The target is a bacterial Ig-like domain-containing protein from Porticoccus sp. The site is a patch of strands and neighbouring loops rich in threonine, glycine and aspartate, and the binder is a nanobody.

Target sequence, possibly a single domain of the protein: MTASAGTTTTTIDKRSGTLNNLQVWEKITVFSIISGDTTGAATVLLNGIIQKIIVKITDFTTGDGSVDVSLTDNGDNTIFSVTNLADPATHVFSVSESIASEVNIILGFTDPTAAETVTVTLRGI

Starting nanobody: QVQLQESGGGLVQSGGSLRLSCAASRNDIKFPAMGWYRQAPGNQRELVASIIYSGATYYVDSVKGRFTISRDIAENTVYLQMNSLNPEDTAVYYCKGSSVLRGILNDYWGKGTQVTVSS

Co-folded model of the target and the binder:
Amino acid sequence: MTASAGTTTTTIDKRSGTLNNLQVWEKITVFSIISGDTTGAATVLLNGIIQKIIVKITDFTTGDGSVDVSLTDNGDNTIFSVTNLADPATHVFSVSESIASEVNIILGFTDPTAAETVTVTLRGI
Amino acid sequence: QVQLQESGGGLVQSGGSLRLSCAASRNDIKFPAMGWYRQAPGNQRELVASIIYSGATYYVDSVKGRFTISRDIAENTVYLQMNSLNPEDTAVYYCKGSSVLRGILNDYWGKGTQVTVSS
Repeated sequence: MTASAGTTTTTIDKRSGTLNNLQVWEKITVFSIISGDTTGAATVLLNGIIQKIIVKITDFTTGDGSVDVSLTDNGDNTIFSVTNLADPATHVFSVSESIASEVNIILGFTDPTAAETVTVTLRGI
Repeated sequence: QVQLQESGGGLVQSGGSLRLSCAASRNDIKFPAMGWYRQAPGNQRELVASIIYSGATYYVDSVKGRFTISRDIAENTVYLQMNSLNPEDTAVYYCKGSSVLRGILNDYWGKGTQVTVSS
């Protein structure tokens, strides 16, 4: 049993409009973090090529907060990893990762002294 | 099946030091975060210190400057160096590791080690 209140997640699936010749999709996962949490995880189902990873971090109030973000595939292979992301900020990364099934989004974070959010947006084709 | 094993607890006089260790039974499980929690009688378990894979650390205010968390990623082991101990640090100390396997977040707890600080 965890000793702290758990991080909750909400994943929102979005697709671009149908009037475009190109299909662009977007999966938005919001991690709602409570003081004392150290990790968060969510599984996102997708089939396509991840082209952008966007990490939006709200203001972690005190201390030397840090957020690590990684993505793994269904075989637990690390397909993306970034560490020590600053807050508050939006971080944008360009990638080219072909995914046929599941992507696991894994957060490590320190020093959430109040309720904070980390939003991980996966965008691609 | 991952098991966490704490060691290093015991009885120490006020002002003394102890070093706690916690080893995972497997080296092939990655822990995005590991940490130490403590529970004194009649109280809820509280986070004392944590460390994430990149090496960033967190400490509850009551132990800042006195306790140091570190980890050995290759040995899948986390340490807590506790200096300048006082009787209010008396508690059972638990090691926690959080891991994600196939999209499922799993929390692993040790069985705890008693730390007793005498005045």

Numbering runs sequentially along each chain, without an antibody scheme. All structures and binding effects described here are predicted, not measured. Each trial mutates the reference, meaning the best design so far, and is compared with it.

## Trial 1: Y58P

Q: Y58, in the binder's CDR2, rests against target D111. What's Y58P likely to do to binding?

A: Likely diminish it greatly. No reliable pose emerges, so the reference stands. Proline restricts the backbone and lacks an amide hydrogen, which may distort this stretch.

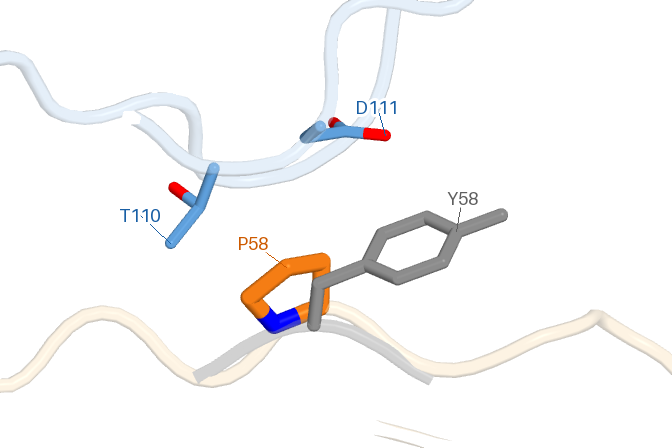
Y58P laid onto the earlier pose near target T110 and D111, with the old side chain gray, the new one orange and target residues blue. The close-ups each come from a single predicted structure, whose polar contacts are dashed; only those that persist from model to model count as bonds in the text.

## Trial 2: D107Y

Q: D107 in CDR3 lies against target T2. Would D107Y make the binder better?

A: Probably, yes, and it becomes the reference. The tyrosine only grazes target A5 and T39, while binder S98 gains a hydrogen bond to T39. Removing a negative charge near an aspartate-rich site may help, as may a subtle shift of the loop.

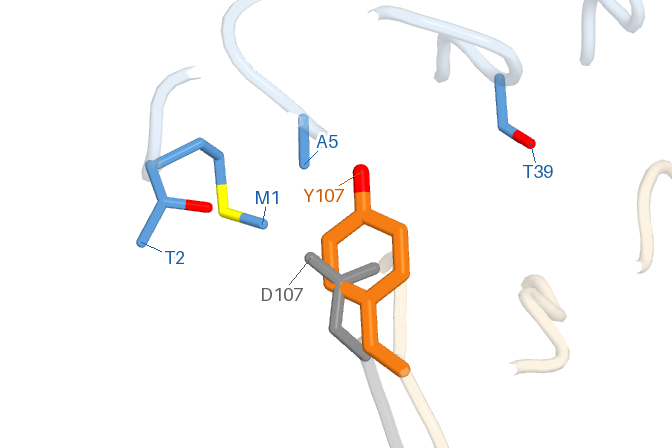
D107Y with target M1, T2, A5 and T39.

## Trial 3: A33N and T57H

Q: A33 in CDR1 sits against target T38, and T57 in CDR2 brushes target G63, D64 and T110. What is the net effect on binding of A33N with T57H?

A: Essentially none is predicted, and neither is kept. N33 retains T38 and hydrogen-bonds to the backbone of target F109. H57 only skims T110, which binder Y58 now contacts. The new bond may merely repay the cost of taking asparagine out of water.

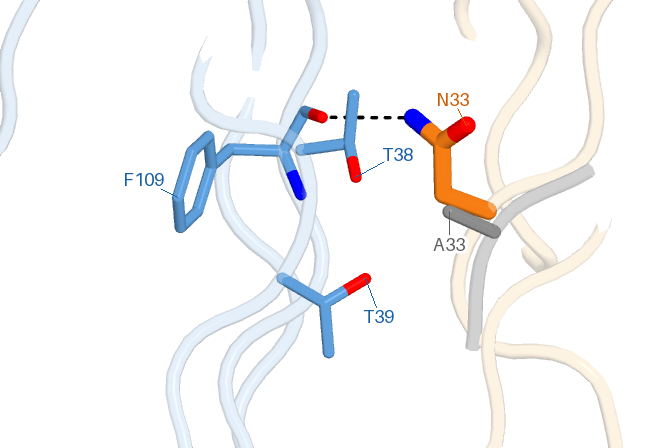
A33N with target T38, T39 and F109.

## Trial 4: I52L and Y58S

Q: In CDR2, I52 contacts target S66, D68, G108 and F109, and Y58 contacts target D111. Do I52L and Y58S together weaken or strengthen the binder's grip?

A: They strengthen it in the prediction, and both enter the reference. L52 covers G108, F109 and T110, and S58 meets T110 and D111, although binder S54 loses its backbone hydrogen bond to D68. A reshaped hydrophobic side chain and a smaller one nearby may seat CDR2 better, but this trial cannot divide the credit.

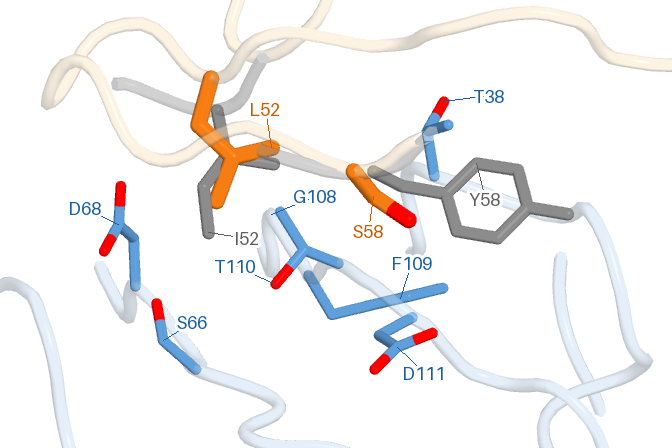
I52L and Y58S with target T38, S66, D68, G108, F109, T110 and D111.

## Trial 5: A56G

Q: A56 in CDR2 lightly touches target S66, N84 and T110. What's A56G likely to do to binding?

A: Likely nothing, so alanine stays. Glycine keeps only a faint contact with T110, suggesting that the methyl group contributes little.

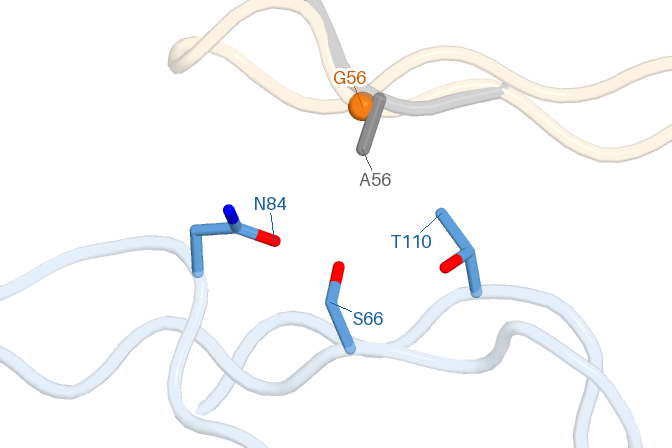
A56G with target S66, N84 and T110.

## Trial 6: L105F

Q: L105 in CDR3 leans on target T39. Would L105F make the binder better?

A: Probably not; it looks far worse and is dropped. The variant cannot be placed on the target with confidence. A rigid aromatic ring may be too bulky for the space leucine fills.

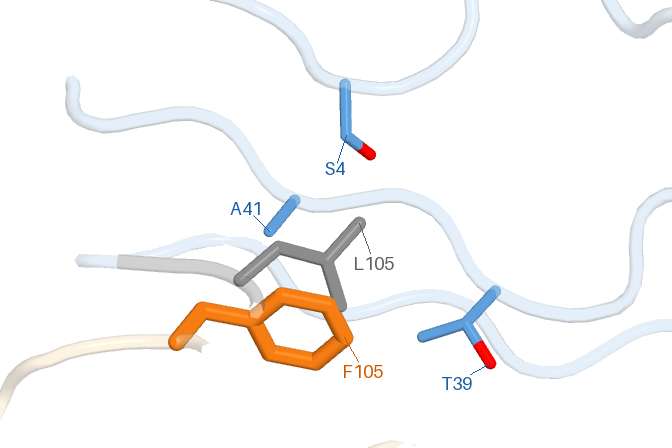
L105F laid onto the earlier pose near target S4, T39 and A41.

## Trial 7: S98K and R102Y

Q: In CDR3, S98 sits against target T39 and hydrogen-bonds to it, while the backbone of R102 bonds to target D76. What is the net effect on binding of S98K with R102Y?

A: A large predicted loss, with no dependable pose, and both are discarded. Lysine may crowd T39, and tyrosine removes a positive charge near an aspartate. Either or both could be responsible.

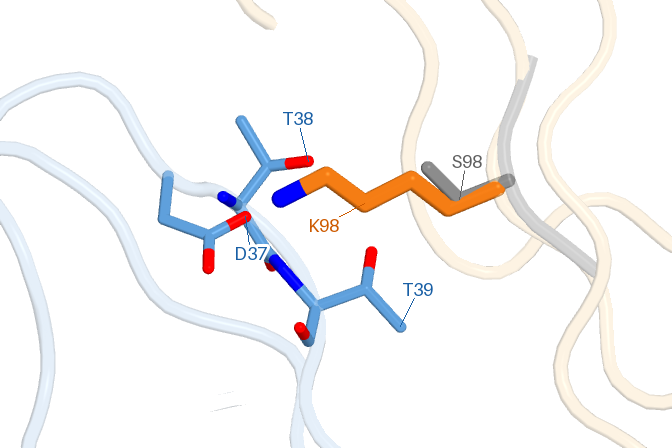
S98K laid onto the earlier pose near target D37, T38 and T39.

## Trial 8: T57H

Q: T57 in CDR2 now just grazes target T110. Does T57H alone weaken or strengthen the grip?

A: Neither; the modelled grip is essentially unchanged, and threonine stays. Histidine also only grazes T110, as expected of a peripheral position. Binder L52 gains contact with target D68, and binder S58 bonds to the backbone of target D111, without evident benefit.

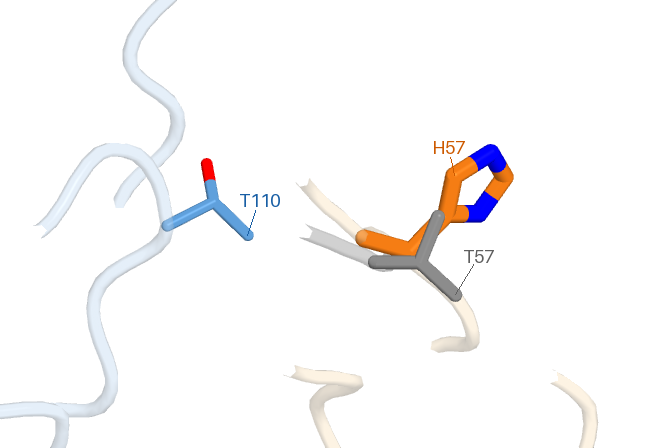
T57H with target T110.

## Trial 9: S58G

Q: S58 in CDR2 rests on target T110 and D111. What's S58G likely to do to binding?

A: Likely enhance it, giving a new reference. G58 hardly meets T110, but binder L52 gains contact with target D68. That contact alone seems insufficient, since it also appears in trial 8. Glycine's small size or backbone freedom may let CDR2 settle more comfortably.

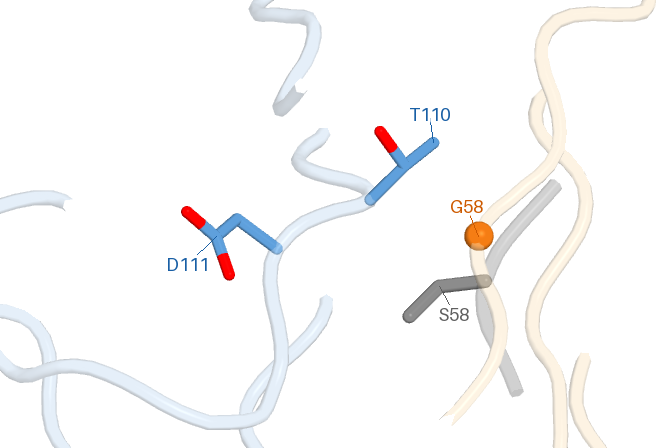
S58G with target T110 and D111.

## Trial 10: A33N

Q: A33 in CDR1 still sits against target T38. Would A33N alone make the binder better?

A: Probably not; it looks far worse, and alanine stays. N33 again keeps T38 and bonds to the backbone of target F109, and binder S50 bonds to the backbone of target T110. However, framework L47 loses target G36.

The larger side chain may shift the binder despite the added bonds. The neutral trial 3 included T57H and preceded the changes at binder positions 52 and 58, so the cost appears to depend on context.

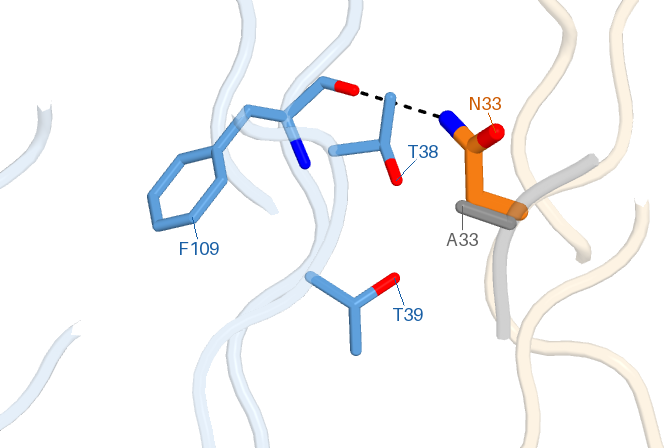
A33N with target T38, T39 and F109.

## Trial 11: A33N and L105I

Q: Binder A33 contacts target T38, and binder L105 contacts target T39. What is the net effect on binding of A33N with L105I?

A: A large predicted loss, so neither is kept. N33 and S50 repeat their bonds from trial 10, I105 spreads across target T39, G40 and A41, and binder G103 gains a backbone bond to target N104. Yet framework Y37 and L47 both lose target G36, and binder S98 loses its packing against T39. A33N is the likelier cause, since it is comparably harmful alone.

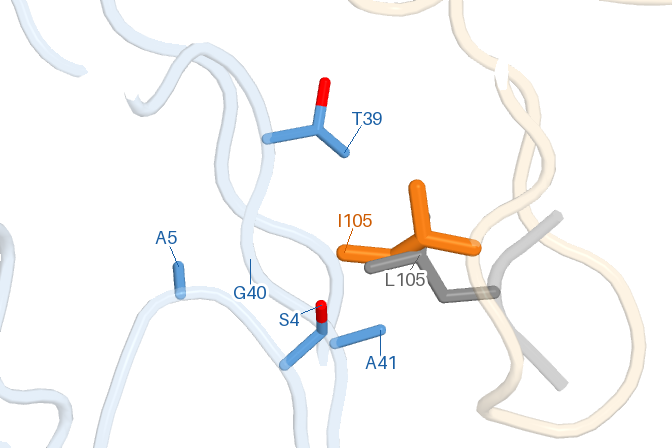
L105I with target S4, A5, T39, G40 and A41.

## Trial 12: A56G and L105I

Q: Binder A56 brushes target S66 and T110, while binder L105 rests on target T39. Do A56G and L105I together weaken or strengthen the grip?

A: Neither, by prediction, and the reference stands. G56 remains marginal, I105 again spans T39 to A41, and G103 again bonds to N104. Binder R102 trades its backbone bond to target D76 for a hydrogen bond to target N74. Isoleucine, the same size as leucine, seems tolerated, but its wider contact brings no evident gain.

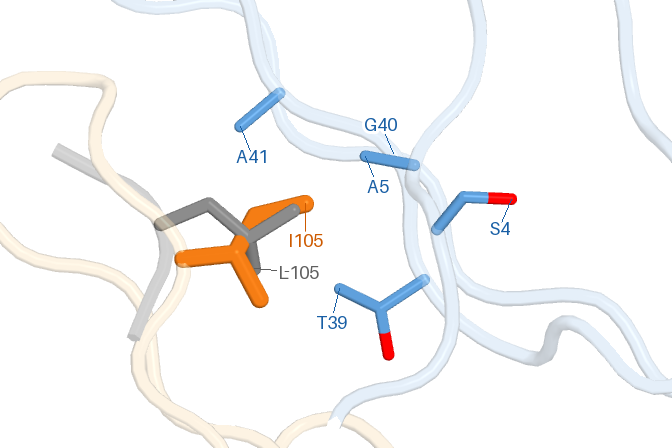
L105I with target S4, A5, T39, G40 and A41.

## Trial 13: G58Y

Q: G58 in CDR2 only skims target T110. What's G58Y, restoring the starting residue, likely to do to binding?

A: Likely diminish it, so glycine stays. Tyrosine regains target D111 and binder P32 meets target T39, but framework L47 loses target G36. The ring may prop the binder away from its preferred seat, consistent with the gain from serine to glycine.

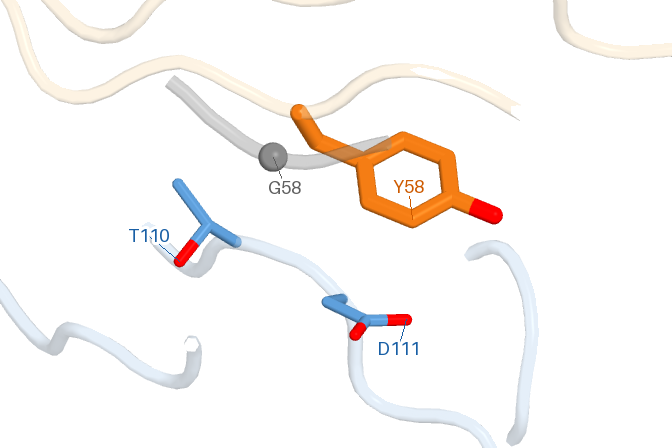
G58Y with target T110 and D111.

## Trial 14: L52T and T57H

Q: In CDR2, L52 covers target D68, G108, F109 and T110, and T57 brushes T110. Would L52T with T57H make the binder better?

A: Probably not; it looks far worse, and both are dropped. T52 hydrogen-bonds to D68 and keeps F109 but gives up G108 and T110, while H57 stays marginal. Binder P32 meets target T39, and binder Y107 gains a bond to target S4. Losing leucine's broad nonpolar cover is a plausible cause, though T57H may share the blame.

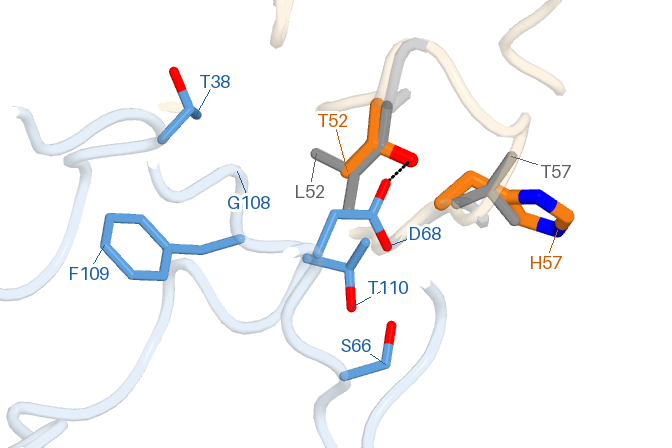
L52T and T57H with target T38, S66, D68, G108, F109 and T110.

## Trial 15: S54G

Q: S54 in CDR2 hydrogen-bonds to target D68 and lies against target T83. What is the net effect on binding of S54G?

A: No real effect is predicted, and serine stays. Glycine loses T83 but bonds to D68 through its backbone, which may compensate for the missing hydroxyl.

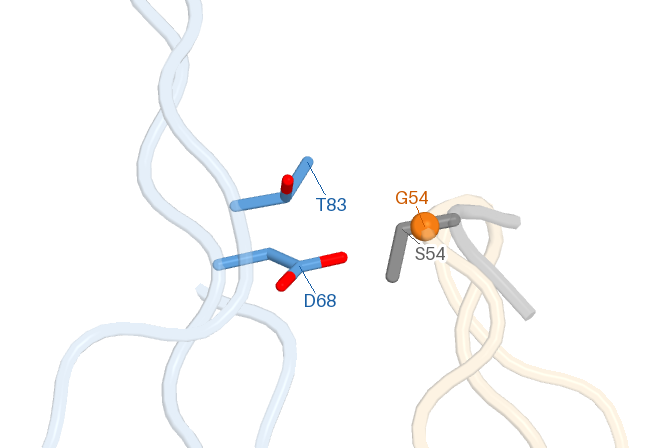
S54G with target D68 and T83.

## Trial 16: S54G and T57H

Q: Binder S54 engages target D68 and T83, and binder T57 grazes target T110. Do S54G and T57H together weaken or strengthen the grip?

A: They are predicted to weaken it, and neither is kept. G54 again bonds to D68 through its backbone, and H57 lightly touches target D64 and T110. Each mutation looks neutral alone, although T57H was tried alone on an earlier reference. The contacts do not explain the loss.

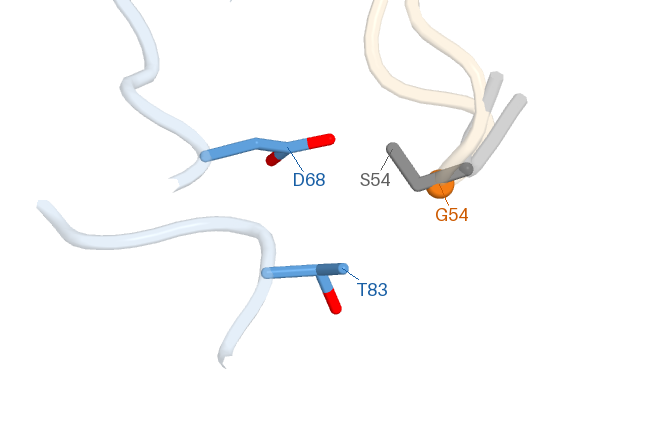
S54G with target D68 and T83.

## The final design

The best design comes from trial 9 and carries I52L, Y58G and D107Y. It is predicted to bind far better than the start, with moderate confidence in the modelled interface.

Final nanobody: QVQLQESGGGLVQSGGSLRLSCAASRNDIKFPAMGWYRQAPGNQRELVASILYSGATGYVDSVKGRFTISRDIAENTVYLQMNSLNPEDTAVYYCKGSSVLRGILNYYWGKGTQVTVSS

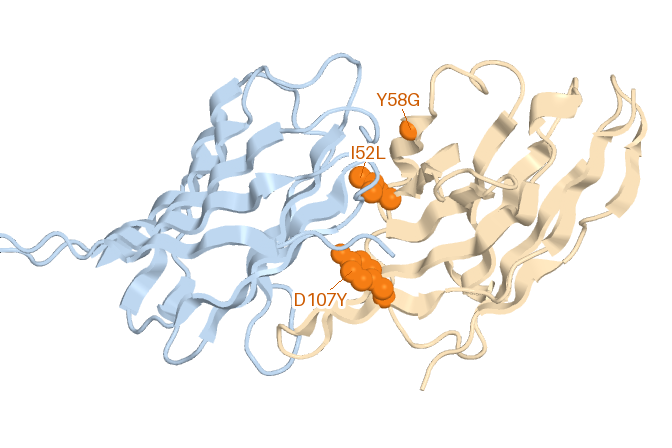
The whole final complex, with the target pale blue, the binder pale orange and the side chains that differ from the start as orange spheres.

## What this target wants

In CDR2, the predictions favor leucine at 52 to cover target D68 and G108 through T110, a hydrogen-bond donor at 54 facing D68, and glycine at 58.

Around target T38 and T39, they favor small side chains at binder 33 and 98, such as alanine and serine, and a branched aliphatic one at 105. Tyrosine is preferred to aspartate at 107 and, in the final model, bonds to the backbone of target S4.

Other contacts are never varied in isolation. Binder P32 and V100 rest on target I106, V100 also meets A41, and the R102 backbone bonds to D76. In the framework, Y37 and L47 hold target G36, and W109 lies against target M1.

The predictions disfavor proline or tyrosine at 58, phenylalanine at 105 and, in the final setting, asparagine at 33. They also disfavor S98K with R102Y, and T57H with either L52T or S54G. Added hydrogen bonds do not reliably improve predicted binding here, and several losing variants give up framework contact with G36, so a close overall fit appears to matter more.